User: An exposed phenylalanine on a helix of MraZ, a bacterial transcriptional regulator, lies under this 89-residue minibinder. How do the two proteins meet?

Target sequence: MFFGEFEHALDAKGRLIIPAKFRELLGTSFVITRGMDGCIFGYPAERWATLQAQLDDLPLTRKDARAFVRFFYAAAAECELDKQGRVMIPATLRQYAKLEKQCVIVGVSDRFEIWGAEHWQQFETETAANFDDLAENLIDF

Starting binder: SAEDLRSLARYQAAKVPEDLREVVEALIDELSSESAYAKLNLFFVHNPGPKFTREALKDFVRSLFVSFPEAFKAGLSERFREAVRRLFS

Predicted starting complex, target first:
């Protein structure tokens, strides 16, 4: 199970150290892709296979299903850790997540997430604030 | 296109547990952007029918307010307001 929050710096070549606790869960290869909210999702191979099965259940005779499947797979990258426990994050994913120097790696049950550190802080702060606004607007009507 | 992703979200909504389906359908009607619908379709992939829970849906709605605040400013439908109120009650 992935849990916890870890801060590491992206190097000049776009490599990021994966926390030792997460390396044990990832094995020899894993997949990273576009996540929600402008982060990167990382999946162990077994979890990735489960997601592929879910995507395979979509009716590919439908144009909308084909468009979504193409969108999901186009950003996916199969990764391996180097001897120092680093992953090379492709430029397209670094651009999508707006990764700069400081990154936060967050465990989320059966996957992990990679965030730019400033973006992570803003997201957590804004989630609390926006939910309070939601409660006021919808409960007090 | 936003229309393609909206259409797929509607297809996936039919697999949602009946007691949560109205909220999901109200969300689909309230959202309008390609990226919001992409986020919704990914949520369905992570939470297939047997694993679709009320708590997962609540967390997803919270994340939408963070990611797409413009979609939830003025003009929310009464259907959507009632559905979300029931979800969080």
């Amino acid at each position: 199970m992935f849990f916890g929050e870890f801060e590491h710096a992206l190097d000049a070549k776009g490599r990021l150290i994966i926390p030792a606790k997460f390396r044990e869960l990832l094995g020899t290869s894993f997949v990273i892709t576009r996540g929600m909210d402008g982060c990167i999702f990382g999946y162990p191979a077994e979890r990735w296979a489960t997601l592929q099965a879910q995507l395979d259940d979509l009716p590919l005779t439908r144009k909308d299903a084909r468009a979504f499947v193409r969108f999901f797979y186009a950003a996916a990258a199969e990764c391996e850790l180097d001897k120092q426990g680093r992953v090379m994050i492709p430029a397209t994913l670094r651009q999508y997540a707006k990764l700069e120097k400081q990154c936060v790696i967050v465990g989320v049950s059966d996957r992990f997430e990679i965030w730019g550190a400033e973006h992570w802080q803003q997201f957590e702060t804004e989630t609390a604030a926006n939910f309070d606004d939601l409660a006021e607007n919808l409960i007090d009507f | 296109s936003a229309e393609d992703l909206r259409s797929l979200a509607r297809y996936q909504a039919a697999k949602v547990p009946e007691d949560l389906r109205e909220v999901v359908e109200a969300l689909i009607d309230e959202l309008s952007s390609e990226s919001a619908y992409a986020k919704l379709n990914l949520f369905f992939v992570h939470n297939p029918g047997p694993k679709f829970t009320r708590e997962a849906l609540k967390d997803f709605v919270r994340s939408l307010f963070v990611s797409f605040p413009e979609a939830f400013k003025a003009g929310l439908s009464e259907r959507f307001r009632e559905a979300v109120r029931r979800l969080f009650s």

Expert: That residue is target F68, covered by binder L5 and L8 from helix 1 and N41 and V45 from helix 3. Binder helices 4 and 5 reach the target's C-terminal region. Every structure and binding outcome here comes from computation rather than measurement.

User: With the start as the running best, what does the loop mutation G75S do?

Expert: Predicted binding is about the same, so the start stays. Neither glycine nor serine holds a contact with the target, although binder F65 picks up target N130 and D133.

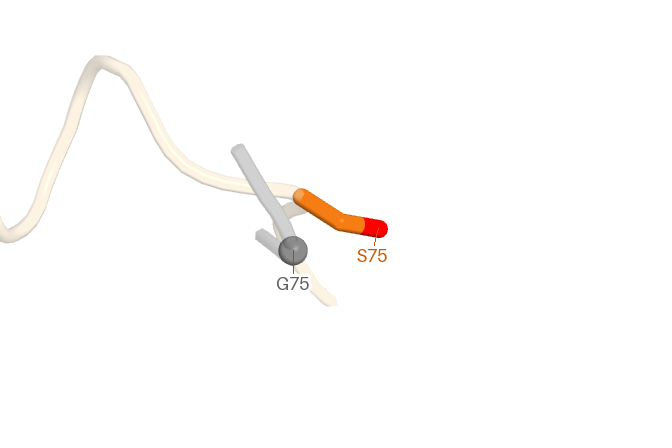
G75S, with the old residue gray and the new one orange; target residues, otherwise blue, are too distant to draw. Here and below, any dashes link polar atoms that lie close in one sampled model; a bond that most other predictions lack is treated as absent in the text.

User: And L76K, next door?

Expert: It is computed to be neutral and is set aside. Leucine only grazes target L138, so little is lost when lysine finds no lasting partner. Elsewhere, binder D4 gains a salt bridge to target K63, while binder H46 leaves target L51.

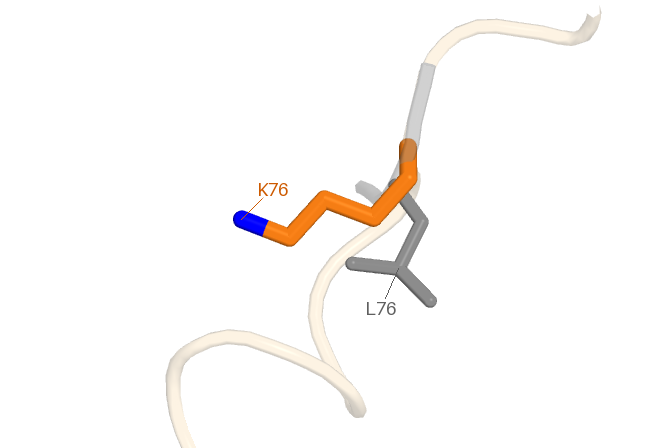
L76K, with the old binder overlaid on the new pose and no target residue near enough to show.

User: What about R62K in binder helix 4?

Expert: The model sees no real change, and arginine stays. Lysine rests against target F131, which arginine merely brushes, but it is still a long, charged side chain beside an aromatic ring.

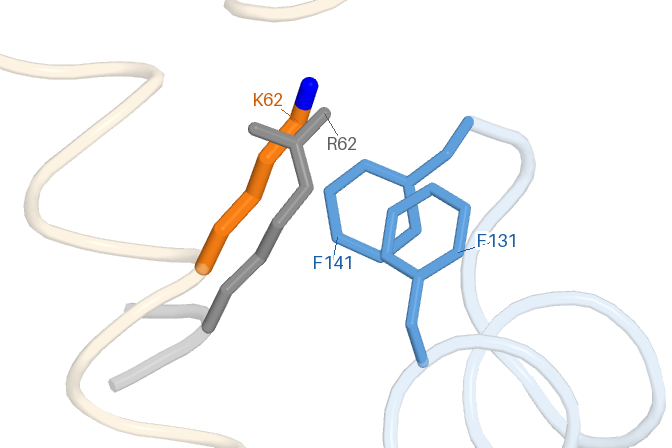
Binder R62K beside target F131 and F141.

User: How does S7D in helix 1 fare?

Expert: It is predicted to diminish binding and is dropped. Serine hydrogen-bonds to target R62 and D64. The variant cannot be placed reliably, so its contacts are unknown, though repulsion between aspartate and target D64 is a plausible cause.

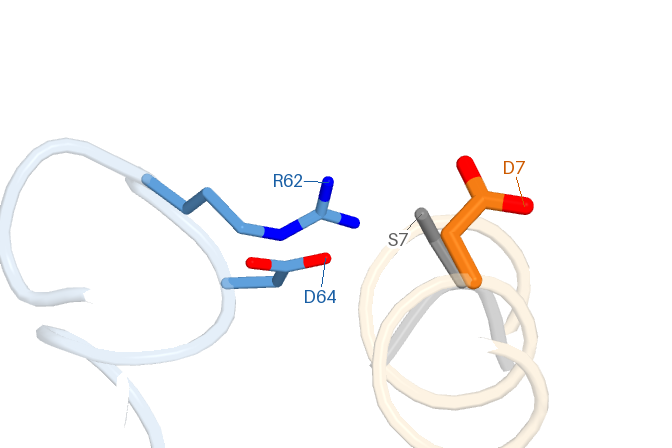
S7D with target R62 and D64.

User: Suppose Q12M in helix 1 comes with P48K in the loop after helix 3?

Expert: The pair leaves predicted binding roughly level, and neither is kept. Methionine lies against target L58, as glutamine does. Lysine exchanges proline's contact with target Q54 for a salt bridge to target D57. Exposed salt bridges often yield little because both charges are already well hydrated, which may apply here.

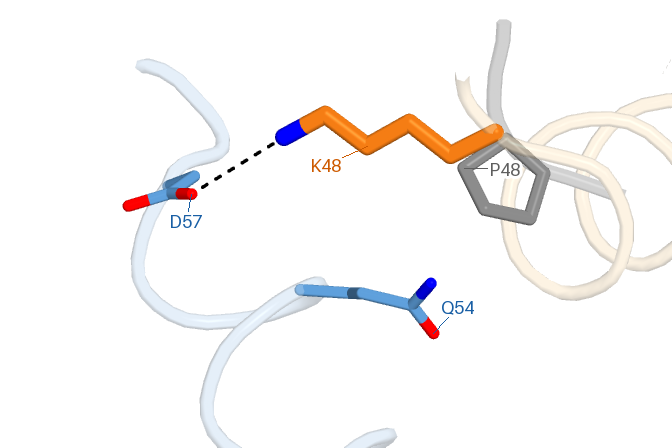
P48K with target Q54 and D57.

User: What does binder R62Q do?

Expert: This variant is about as likely to bind as the start, by the model, and is not adopted. Glutamine settles against target F131 much as lysine does, so removing the charge alone seems to offer little.

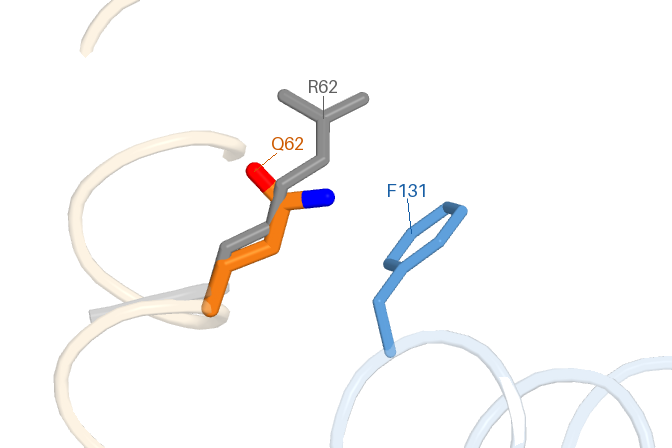
Binder R62Q next to target F131.

User: And the loop mutations N47Y and L76K together?

Expert: They are predicted to boost binding, and this variant becomes the running best. Neither new side chain holds a steady target contact. Elsewhere, binder H46 gains target M36, binder F65 gains target N130 and D133, and binder V66 loses target F123. L76K alone is neutral, which points to the tyrosine or the combination, but the contacts offer no clear mechanism.

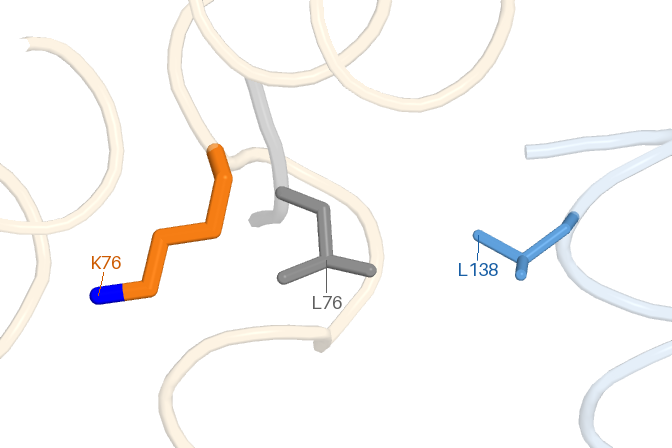
L76K with target L138.

User: What happens with F43I in helix 3?

Expert: It is computed to be unfavorable, so phenylalanine stays. The ring's light touch on target M36 disappears, and binder H46 loses that methionine too. The ring may support its neighbors in a way that shorter, beta-branched isoleucine cannot.

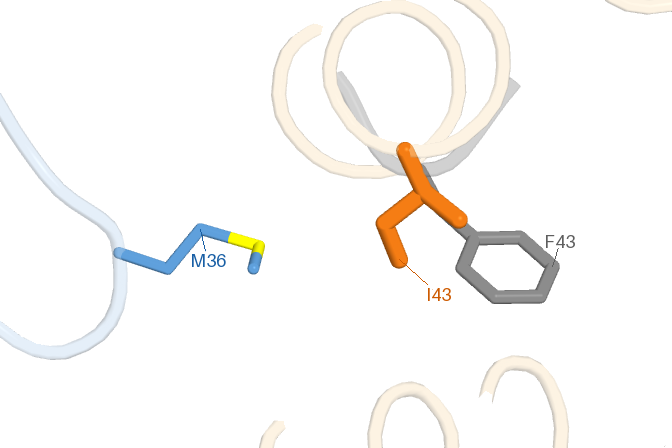
F43I near target M36.

User: How about binder R62I?

Expert: By the model it is more likely to bind, and it joins N47Y and L76K in the running best. Arginine in this background already meets target F131 and L134, and isoleucine keeps both. A nonpolar side chain plausibly suits that greasy patch better than arginine, lysine or glutamine, though the last two come from a different background.

The pose also shifts, so the cause may not be local. Binder L42 reaches target F71, binder F43 and Y47 settle on target M36, and the salt bridge from binder K39 to target D37 opens.

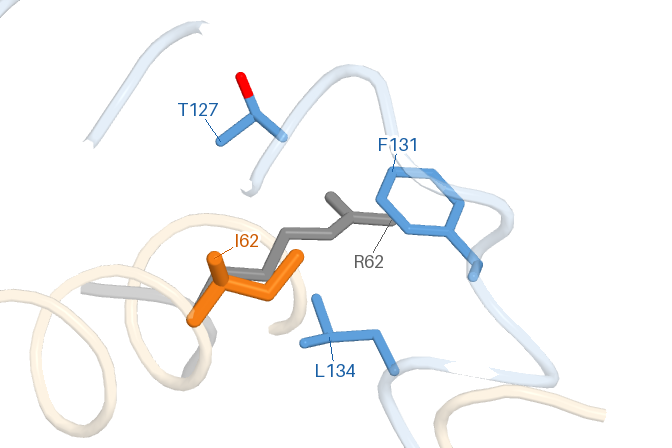
Binder R62I with target T127, F131 and L134, the old binder overlaid on the new pose.

User: What comes of D4E in helix 1 with N41P in helix 3?

Expert: The pair is predicted to diminish binding sharply and is discarded. In the running best, binder D4 lies against target K63, D64 and A67, and binder N41 against target F68. The variant has no trustworthy pose. Proline lacks a backbone amide hydrogen and could disrupt helix 3, but this variant cannot separate the two mutations.

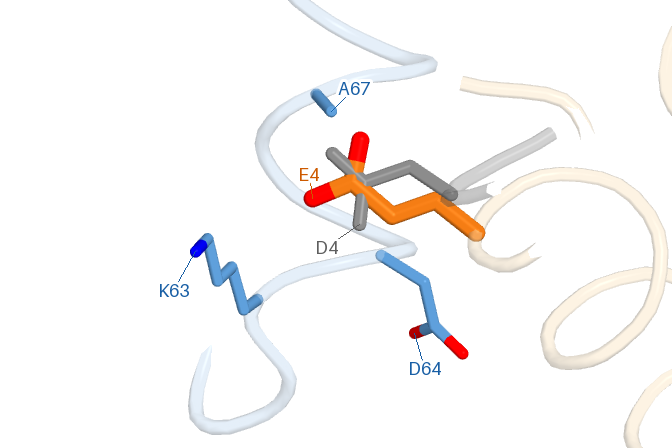
D4E, from the pair with N41P, beside target K63, D64 and A67.

User: And D4E alone?

Expert: It is computed to be unfavorable, so aspartate remains. Glutamate keeps target D64 and A67 but loses target K63, perhaps because its extra length misplaces the charge. The setback is smaller than the pair's, suggesting that proline adds harm of its own.

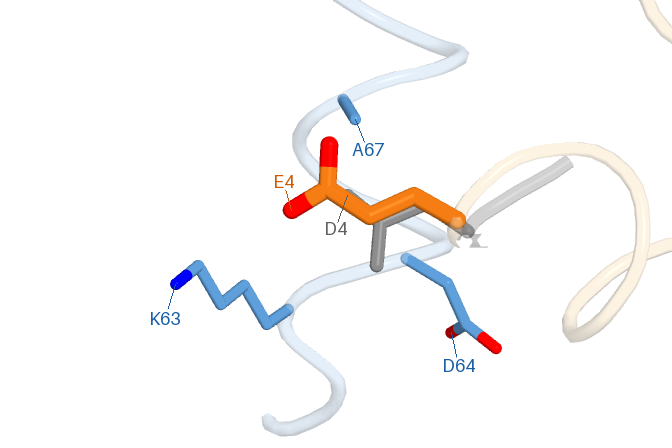
D4E alone, with target K63, D64 and A67.

User: What does G75S do on the current running best?

Expert: Here it makes the design less likely to bind, by the model, and is left out. Position 75 still has no target partner, but the pose moves. Binder L42 loses target F71, and binder F43 and Y47 lose target M36, while the salt bridge to target D37 returns. Since the same mutation is neutral on the start, glycine's flexibility may matter specifically in the newer pose.

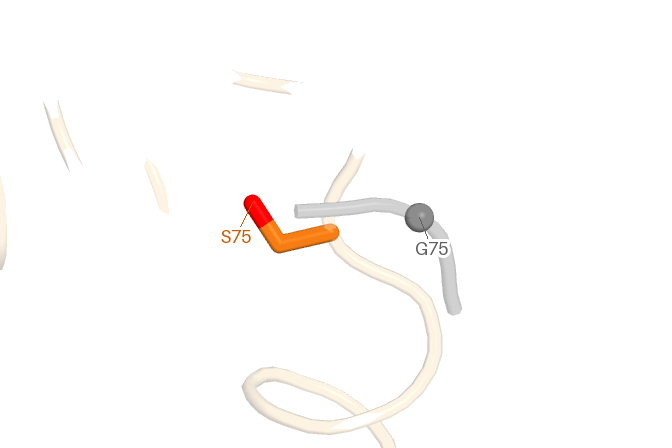
G75S, with the old binder superposed on the new pose and no target residue within drawing range.

User: What about L5F in helix 1?

Expert: It is predicted to boost binding greatly and is carried into the running best. Leucine reaches only target F68, whereas phenylalanine spans target A67, F68 and F71. The broad ring probably covers this aromatic surface more completely. Helix 3 also gains contacts: binder V45 meets target L51 and L55, and binder H46 hydrogen-bonds to the backbone of target R34.

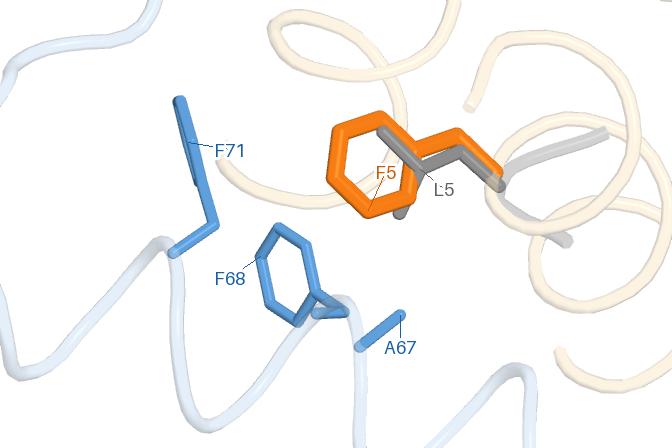
L5F with target A67, F68 and F71.

User: And L42V in helix 3?

Expert: That is computed to be strongly unfavorable, and leucine is retained. Leucine nestles among target R34, M36, F68, F71 and F72, while valine reaches just M36 and F68, probably leaving a hollow in the interface core. Hydrogen bonds from binder H46 to target R34 and from binder Y47 to target R111 vanish too.

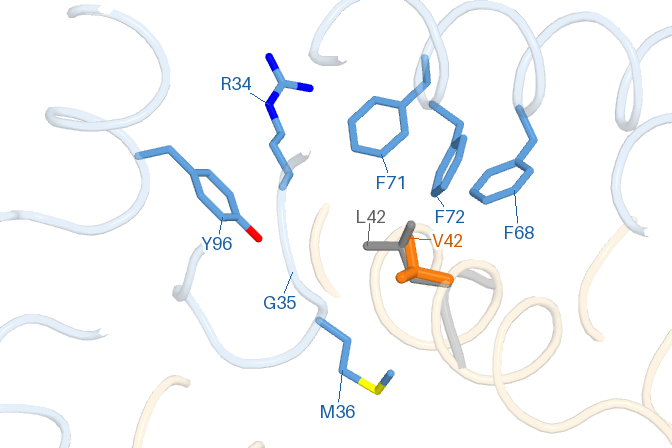
L42V among target R34, M36, F68, F71 and F72.

User: How do H46N and Y47F fare together, where helix 3 ends?

Expert: Predicted binding hardly moves, so the running best stands. Asparagine keeps histidine's contact with target F41 and hydrogen bond to target Y43. It loses target R34, M36 and L51 but adds a backbone hydrogen bond to target R47. Phenylalanine stays on target M36, without the hydroxyl that bonds to target R111. The retained contacts may be the important ones, or the changes may offset each other.

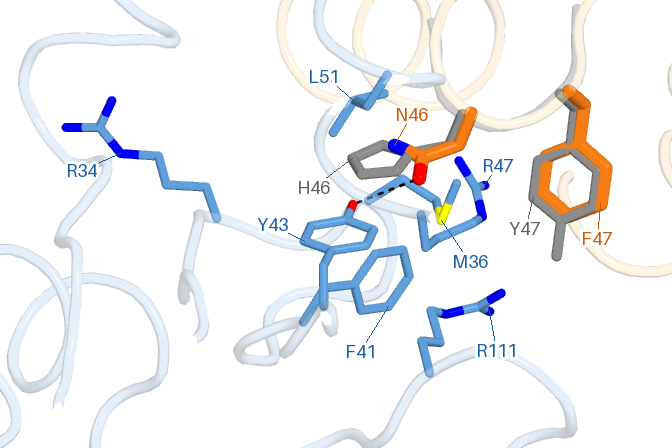
H46N and Y47F with target R34, M36, F41, Y43, R47, L51 and R111.

User: What does S7R do in helix 1?

Expert: The model makes this variant less likely to bind, and serine stays. Arginine still touches target D64, but serine's hydrogen bond to it is gone, as is the backbone hydrogen bond from binder L8. With aspartate also unfavorable, small size and bonding geometry seem to count for more here than charge.

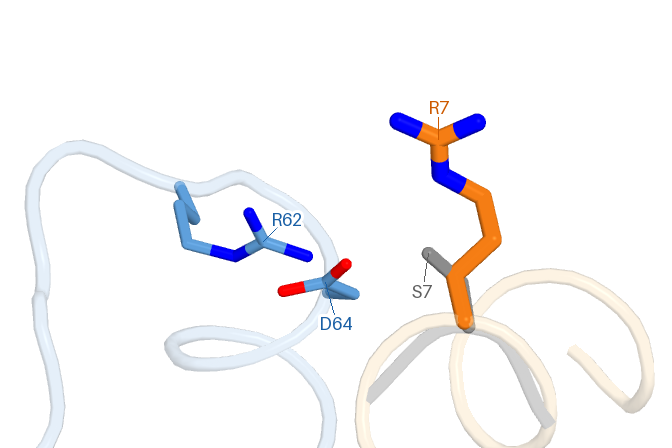
S7R beside target R62 and D64.

User: And F88Y in helix 5?

Expert: It is predicted to diminish binding and is not kept. Phenylalanine touches target F131 and A135, while tyrosine retains only A135. Its hydroxyl may be awkward to bury on this nonpolar patch. Farther off, binder L42 and H46 lose their contacts with target R34.

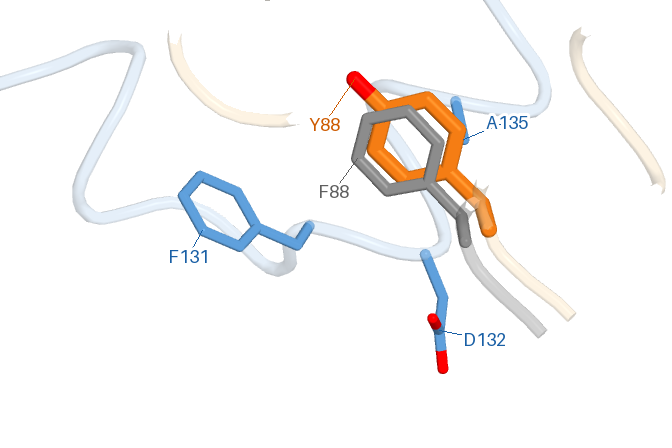
F88Y with target F131, D132 and A135.

User: Which design is best overall?

Expert: The one carrying L5F, N47Y, R62I and L76K. By the model it is far more likely to bind than the start, and its interface is predicted with confidence.

Final binder: SAEDFRSLARYQAAKVPEDLREVVEALIDELSSESAYAKLNLFFVHYPGPKFTREALKDFVISLFVSFPEAFKAGKSERFREAVRRLFS

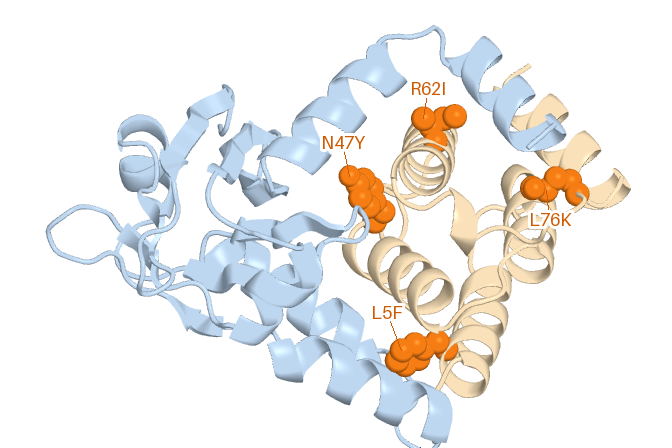
The whole final complex, with the target pale blue, the binder pale orange and the side chains changed by L5F, N47Y, R62I and L76K as orange spheres.

User: So what does MraZ want from a binder?

Expert: The predictions chiefly favor full hydrophobic coverage of target F68, F71, F72 and M36, with an aromatic ring at binder position 5 and leucine's reach at 42, supported by phenylalanine at 43. Around target F131, they favor nonpolar side chains: isoleucine at binder 62 and phenylalanine at 88. Near target D64, they prefer a small hydrogen-bonding serine at binder 7 and aspartate over glutamate at 4. Binder Y47 and K76 are favored as a pair, for unclear reasons.

They argue against shortening binder 42, placing a charge at 7, adding a hydroxyl at 88, replacing glycine 75 with serine in the final pose and, probably, putting proline inside helix 3.